Engineer: The target is a DNA repair protein from Bacteroidota, possibly a single domain of it. The site spans helices and loops in its C-terminal part, and the binder is an antibody Fv, numbered sequentially along each chain.

Target: MDIVWAHFDTSEIDYRESFYALYLNQANKVLGIKKISKCGITSTLVDVRIILQAALLCNATGFIVSHNHPSENLRPSPEDFKMTKKIKDASDLLSIRLLDHLILTSTEHLSFADEGYL

Starting design: VH: QVQLQQSGPRLVRPSQTLSLTCAISGDLDEDEYYEWSWIRQSPSRGLEWLGRTFDTGGWNNDYAVSVKSRITVNPDTSRNQFTLQLNSVTPEDTALYYCARGNLTSPETGGAFDYWGQGTLVTVSS VL: QSALTQPASVSGSPGQSITISCTGTSSNIGKYNRVSWYQQHPDKAPKVLLYEVSKRVSGVSSRFSGSKSGNTASLTISGLQAEDQADYHCSSKARGERTVFGGGTKLTVL

Modelled complex:
Amino acid sequence: MDIVWAHFDTSEIDYRESFYALYLNQANKVLGIKKISKCGITSTLVDVRIILQAALLCNATGFIVSHNHPSENLRPSPEDFKMTKKIKDASDLLSIRLLDHLILTSTEHLSFADEGYL
Amino acid sequence: QVQLQQSGPRLVRPSQTLSLTCAISGDLDEDEYYEWSWIRQSPSRGLEWLGRTFDTGGWNNDYAVSVKSRITVNPDTSRNQFTLQLNSVTPEDTALYYCARGNLTSPETGGAFDYWGQGTLVTVSS
Amino acid sequence: QSALTQPASVSGSPGQSITISCTGTSSNIGKYNRVSWYQQHPDKAPKVLLYEVSKRVSGVSSRFSGSKSGNTASLTISGLQAEDQADYHCSSKARGERTVFGGGTKLTVL
């Protein structure tokens, strides 16, 4: 959690959605973190190809995606669910495991894995 | 407009399985994500959430700790319904049972239970 | 024994304001803004009034308002009317989307 929060811009976490991917090896050691997008207050555009391209280039076996809700609402949007399934289906075909999707606000988080949404 | 219509027996003997069905009618937004819950109400305990089933890319379940060992909530998408099975009932399971919907993604209700069935009073007695 | 504590009953006269409390813990109401309020008339299913502590569902009168301080959420009904006589239930979603309810409060309008 702390490593994920540390990469969000503190001046922007409250008013702009940003999307990150954290890449891991088989021992769950962090290989790197990549900012995938930065966009408007209410939505984030995510390119699955960029997410998985980076995973392949760093030889990740698993990854965690995260984004923030400037609204301070932890509730996933329908787009969050659709995007998560798209990422998971694509990553399954490549044998790279989507370990979690985290939604962040300034003070708390929601884990798709903990909620059973994966 | 959505409606939830409940059915099932009103009398169940101790140690048997309580089974209820909730039929869903009306138009669901195919771009929304829903949970389907069972909630019961008794004078001594008030409202008590029992469990849910939900589909977010595969069907999952989540159950209250108090009934987790005895409960099953199943979707039946072919009949547009979901069911409650509560095993090994005792007189303490006597209650008014509701099915309810929550919209996991709605900004207008925030996941609160926005549609409820009519209620089924189930008595557990010899 | 409800997970959330509400007073068993509250009363008020028409035109007054009343407040119903709902006390949980630092791990639910204290930590998260996932409080909902339901109105239940006799022989009816509950009807949601508020969600996320203070947000009104569309069509709910502005006489209903909600707030939270520490581990206690509150429902306030201003301009009390005879049709407000009902049972009121609070709920909180704990981590993992598990819902817990209060014991309910009977509101009597005198």

How does the starting design sit on the target?

Analyst: Every structure and outcome here is computed, and none is measured. The heavy chain covers target Pro78, Phe81 and Tyr117, and its Asp31 pairs with target Lys82. The light chain forms salt bridges to target Arg75 and Asp114.

Engineer: The first mutant combines heavy S106G and G110Q in CDR-H3. The Ser106 backbone hydrogen-bonds to target Arg75, which Gly110 only grazes. What happens?

Analyst: Predicted binding is reduced, so the start remains the working design. The mutant has no reliable placement on the target. Moving a glycine may alter the loop's shape, but the two changes cannot be separated.

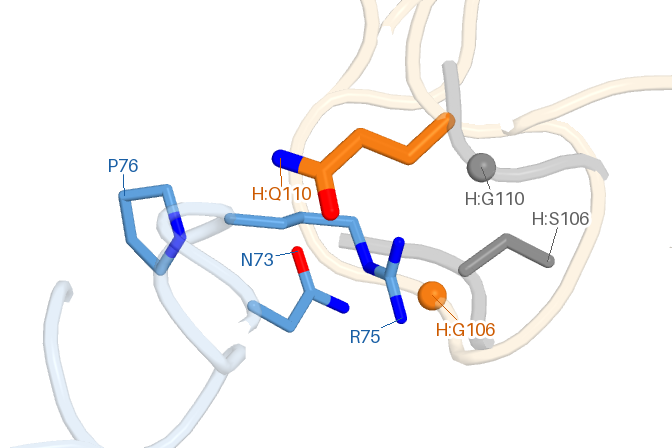
Heavy S106G and G110Q are overlaid on the working design's pose near target Asn73, Arg75 and Pro76, with old side chains gray, new ones orange and target residues blue. Dashes in these pictures mark polar contacts in a single prediction; the text counts only contacts that most of the models share.

Engineer: What about heavy S106T and G110N, at the same two positions beside target Arg75?

Analyst: This mutant is predicted to bind far more weakly and is set aside. Its position is again uncertain. Both pairs replace heavy Gly110 and alter Ser106, so the loop may depend on either.

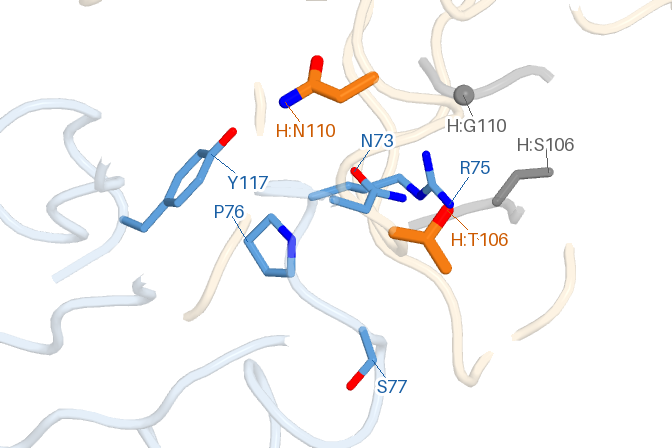
Heavy S106T and G110N are overlaid on the working design's pose near target Arg75, Pro76 and Ser77.

Engineer: Heavy Pro107 lightly brushes target Arg75. What does P107G do?

Analyst: Predicted binding is essentially unchanged, and proline stays. The glycine has no lasting target contact, and light Glu52 loses its salt bridge to target Arg75. Other contacts may compensate: heavy Leu104 gains a backbone hydrogen bond to that arginine and meets target Phe81, while heavy Phe54 reaches target Gly116.

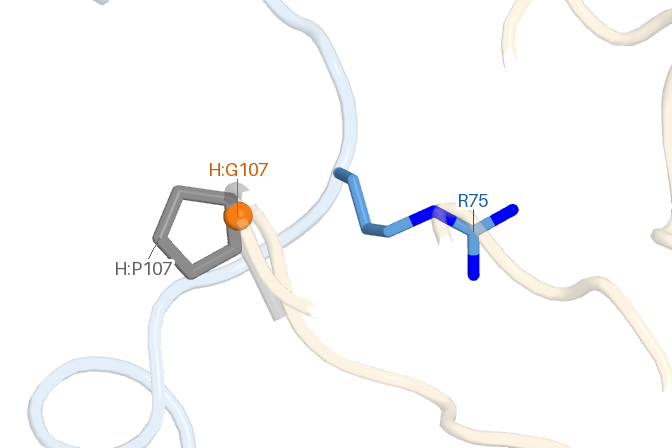
Heavy P107G is shown beside target Arg75.

Engineer: Light E52N, in CDR-L2, replaces the glutamate that pairs with target Arg75. How does it fare?

Analyst: The modelled interaction is about as strong as before, and the change is not kept. Asparagine makes no steady contact, and the positive light Arg34 and Lys93 now lie near target Arg75. The salt bridge seems to contribute little, perhaps because pairing charges costs them favorable contact with water.

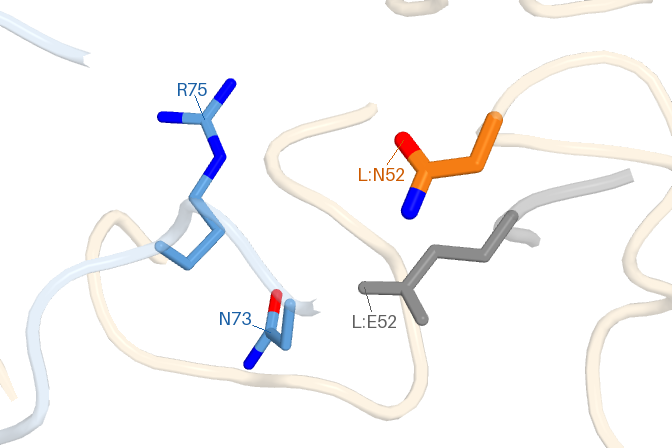
Light E52N is shown with target Asn73 and Arg75.

Engineer: Heavy Thr105, in CDR-H3, rests against target Ser77, Pro78 and Phe81. What about T105W?

Analyst: It is expected to reduce affinity sharply, so threonine stays. No dependable bound arrangement emerges. Threonine probably occupies a space too tight for an indole ring.

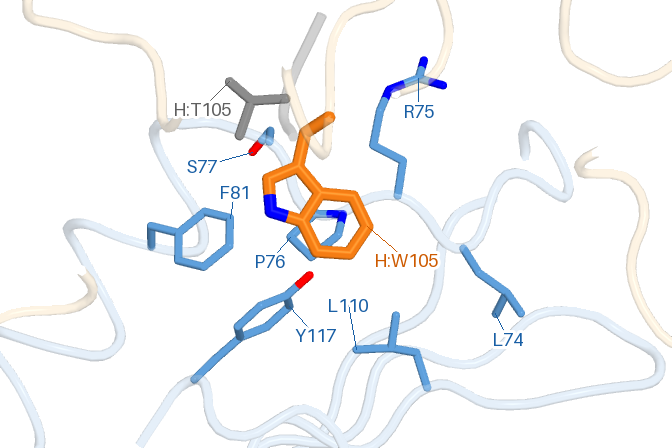
Heavy T105W is overlaid on the working design's pose near target Ser77, Phe81 and Tyr117.

Engineer: In CDR-H2, heavy Phe54 lies against target Tyr117. What does F54M do?

Analyst: Predicted binding is improved, and this becomes the working design. Methionine touches both target Gly116 and Tyr117, although light Arg95 loses its salt bridge to target Asp114. A flexible hydrophobic chain may follow the target's C-terminal loop better than a rigid ring does.

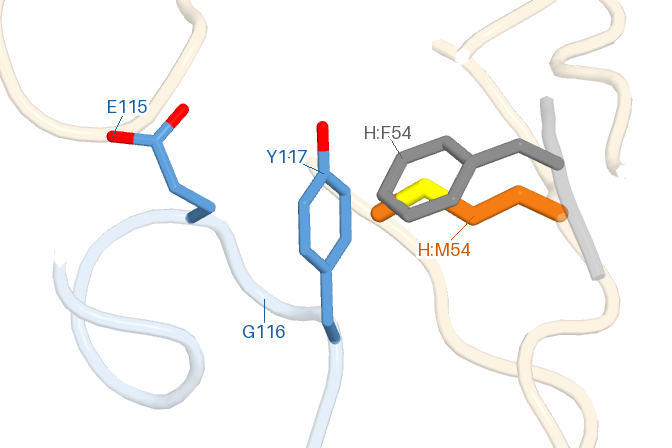
Heavy F54M is shown with target Glu115, Gly116 and Tyr117.

Engineer: Next come heavy N60F in CDR-H2 and light K31M in CDR-L1. Asn60 hydrogen-bonds to the backbone of target Gly116, and Lys31 just reaches target Glu108. What is the result?

Analyst: The modelled interaction gets much weaker, and neither change is kept. Phenylalanine trades the hydrogen bond for contact with target Leu118, while methionine finds no steady partner. That trade may be unfavorable, but the light-chain change could equally be responsible.

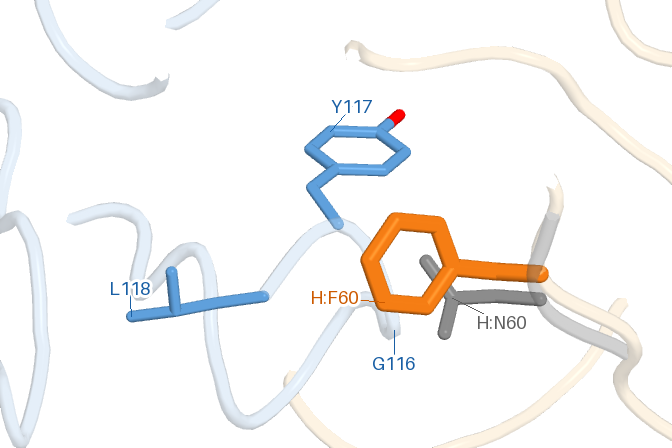
Heavy N60F is shown with target Gly116, Tyr117 and Leu118.

Engineer: Light Lys93 and Arg98, in CDR-L3, have no consistent target contact. What about K93F with R98K?

Analyst: The pair is expected to enhance affinity, and both join the working design. Phe93 lies against target Asp114 and Glu115. Lys98 hydrogen-bonds to the backbone of that aspartate and touches the glutamate, and light Arg95 regains its salt bridge to target Asp114. The loop appears to fit this acidic patch more closely, though neither change can take the credit alone.

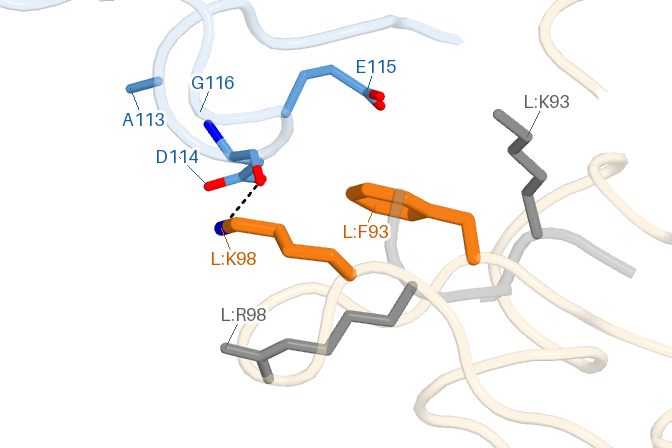
Light K93F and R98K are shown with target Ala113, Asp114, Glu115 and Gly116.

Engineer: Now take heavy S106Q with light F93K. Ser106 has its backbone bond to target Arg75, and Phe93 covers target Asp114 and Glu115. What follows?

Analyst: Predicted binding is greatly reduced, so the working design stands. Neither new residue holds a target contact, and light Arg95 no longer packs against target Asp114. Target Arg75 gains a bond to the heavy Leu104 backbone but loses light Glu52. Loosening at either patch could explain the drop.

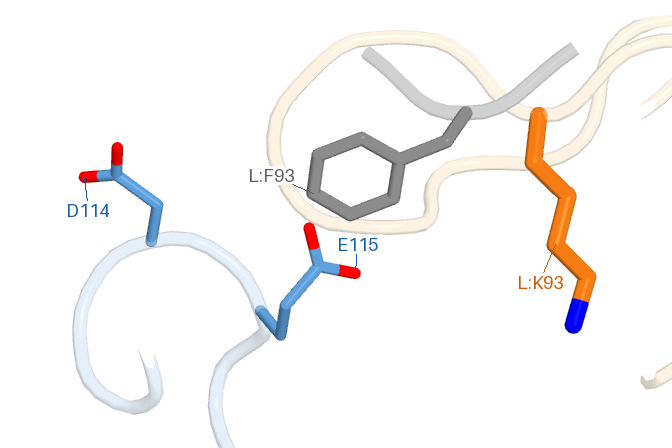
Light F93K is shown with target Asp114 and Glu115.

Engineer: Another mutant pairs heavy T56M with light F93Q, replacing the same phenylalanine. Thr56, in CDR-H2, touches target Phe81 and Tyr117 and hydrogen-bonds to the tyrosine's backbone. How does it compare?

Analyst: It is predicted to bind much more weakly and is dropped. Methionine reaches target Phe81, Thr84 and Phe112 but gives up Tyr117, and glutamine makes no stable contact. Neighboring CDR-H2 contacts also shift. The cost may come from the lost hydrogen bond, the lost light-chain ring, or both.

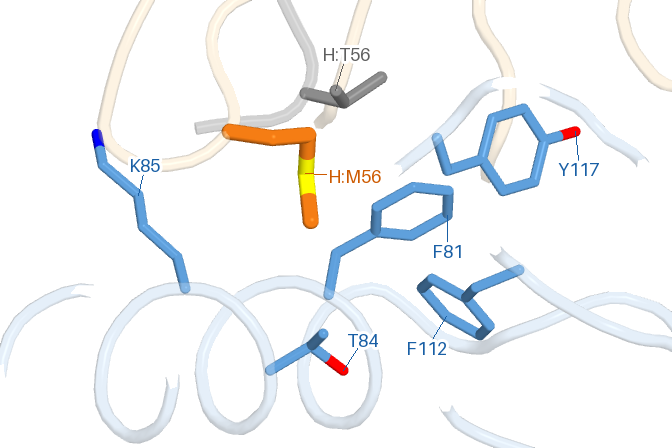
Heavy T56M is shown with target Phe81, Thr84, Phe112 and Tyr117.

Engineer: In the working design, heavy Asn60 now only skims target Gly116, Tyr117 and Leu118. What does N60Y do?

Analyst: Predicted binding is about the same, so asparagine stays. Tyrosine settles against target Tyr117 and Leu118 without evident benefit. An aromatic ring is tolerated here, which cautions against blaming heavy N60F alone for the earlier loss.

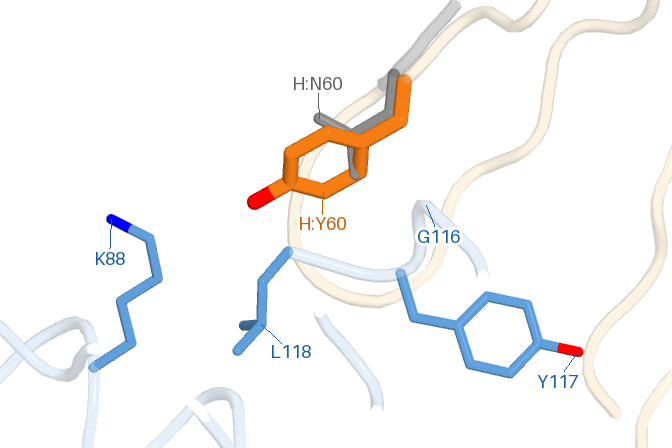
Heavy N60Y is shown with target Lys88, Gly116, Tyr117 and Leu118.

Engineer: What about heavy T105L, at the threonine that meets target Ser77, Pro78 and Phe81?

Analyst: The modelled interaction gets far weaker, and threonine is retained. The mutant cannot be placed with confidence. Since leucine and tryptophan both fare badly, this spot probably needs threonine's small size, its branching near the backbone or its hydroxyl.

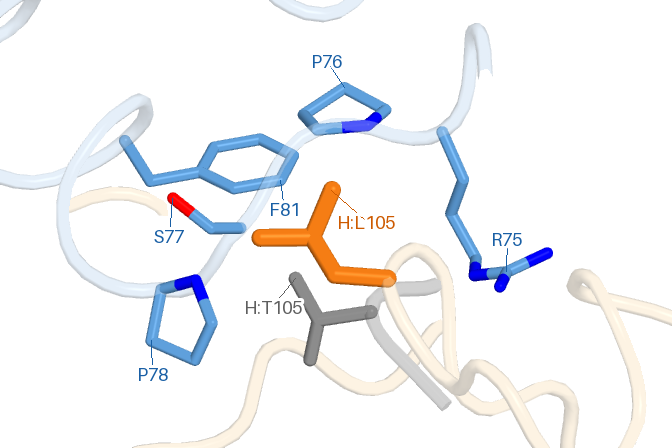
Heavy T105L is overlaid on the working design's pose near target Ser77, Pro78 and Phe81.

Engineer: Heavy Gly57, in CDR-H2, hydrogen-bonds through its backbone to target Lys85. What happens with G57T?

Analyst: This mutant is predicted to bind more tightly and becomes the working design. Threonine contacts target Thr84, Lys85 and Leu118 and hydrogen-bonds to the backbone of target Tyr117. It likely fills space that glycine leaves empty, offering both a methyl group for packing and a hydroxyl for bonding.

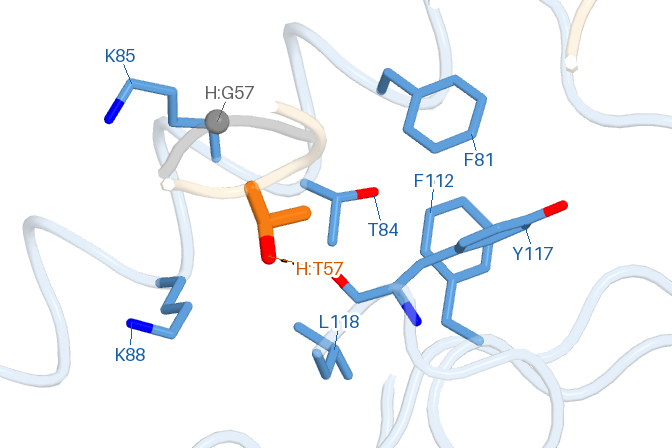
Heavy G57T is shown with target Thr84, Lys85, Tyr117 and Leu118.

Engineer: Consider heavy M54V with light R34Q in CDR-L1. Met54 lies along target Gly116 and Tyr117, and Arg34 forms a salt bridge with target Glu115. What is the effect?

Analyst: The pair is expected to reduce affinity and is not carried forward. Valine scarcely reaches target Gly116, and glutamine keeps only a hydrogen bond to target Glu115. Heavy Asn60 loses a bond to target Tyr117, and target Arg75 changes partners. Shorter reach and lost charge are both plausible causes.

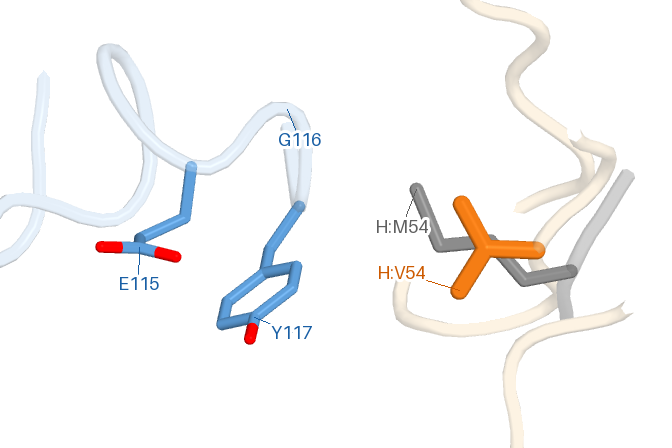
Heavy M54V is shown with target Glu115, Gly116 and Tyr117.

Engineer: What about heavy R52A with light Y51D? Arg52, in CDR-H2, hydrogen-bonds to the backbone of target Glu115, while framework Tyr51 grazes target Arg75.

Analyst: Predicted binding is sharply reduced, so both original residues stay. There is no trustworthy pose to explain it. Removing the arginine may cost an anchor, or a new framework charge may disturb the nearby loops.

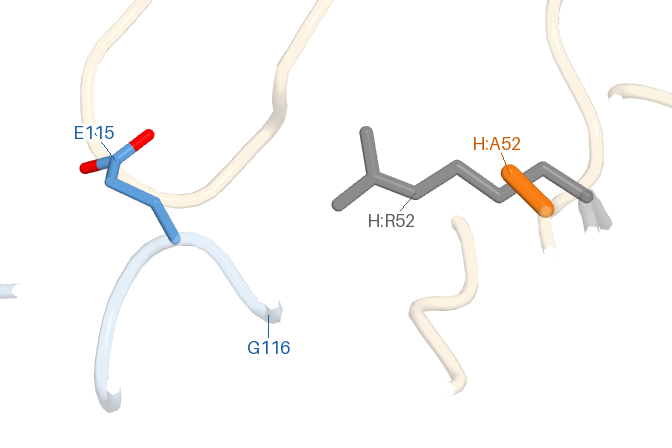
Heavy R52A is shown with target Glu115 and Gly116.

Engineer: And heavy P107S, at the proline that brushes target Arg75?

Analyst: Predicted binding is effectively unchanged, and proline remains. Serine touches that arginine just as lightly. With glycine also tolerated, the proline ring seems dispensable.

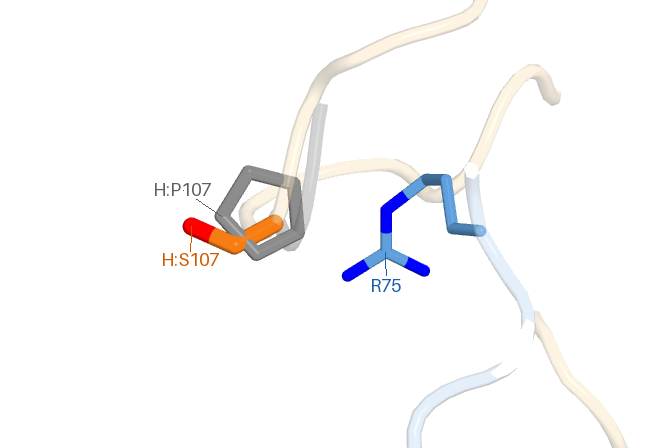
Heavy P107S is shown beside target Arg75.

Engineer: Which design comes out best overall?

Analyst: The one carrying heavy F54M and G57T with light K93F and R98K. It is predicted to bind far more tightly than the start, with a confidently modelled interface.

Final design: VH: QVQLQQSGPRLVRPSQTLSLTCAISGDLDEDEYYEWSWIRQSPSRGLEWLGRTMDTTGWNNDYAVSVKSRITVNPDTSRNQFTLQLNSVTPEDTALYYCARGNLTSPETGGAFDYWGQGTLVTVSS VL: QSALTQPASVSGSPGQSITISCTGTSSNIGKYNRVSWYQQHPDKAPKVLLYEVSKRVSGVSSRFSGSKSGNTASLTISGLQAEDQADYHCSSFARGEKTVFGGGTKLTVL

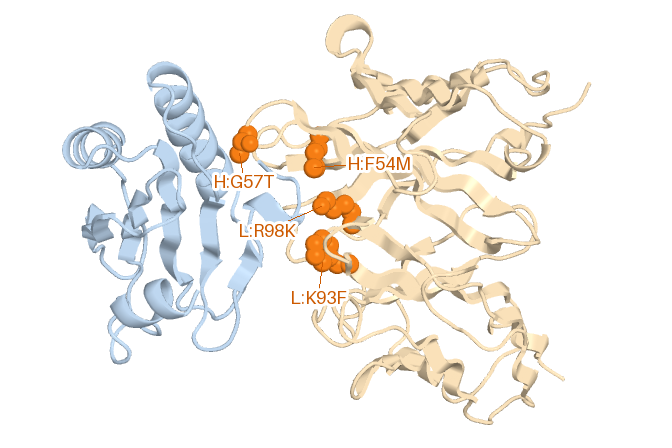
The whole final complex is shown with the target pale blue, the binder pale orange and side chains that differ from the start as orange spheres.

Engineer: So what does this target want from a binder?

Analyst: The predictions favor close packing and hydrogen bonds along the target's C-terminal backbone. That means a long, flexible hydrophobic residue at heavy 54 and compact threonines at heavy 56 and 57, both bonding to target Tyr117. Target Pro78 and Phe81 suit a small threonine at heavy 105, with heavy Tyr33 and Leu104 adding hydrophobic cover.

At target Asp114 and Glu115, the favored arrangement is an aromatic ring at light 93 among positive residues: light Arg34, Arg95 and Lys98, and heavy Arg52. Support for these, as for heavy Thr56, comes from contacts and paired changes, so their individual worth is uncertain.

The predictions argue against enlarging heavy 105, changing heavy Ser106 and Gly110 together, or using combinations that remove light Phe93 or heavy Arg52. Heavy 60, heavy 107 and light 52 tolerate the single changes described, so an extra contact or a lost salt bridge need not alter predicted affinity.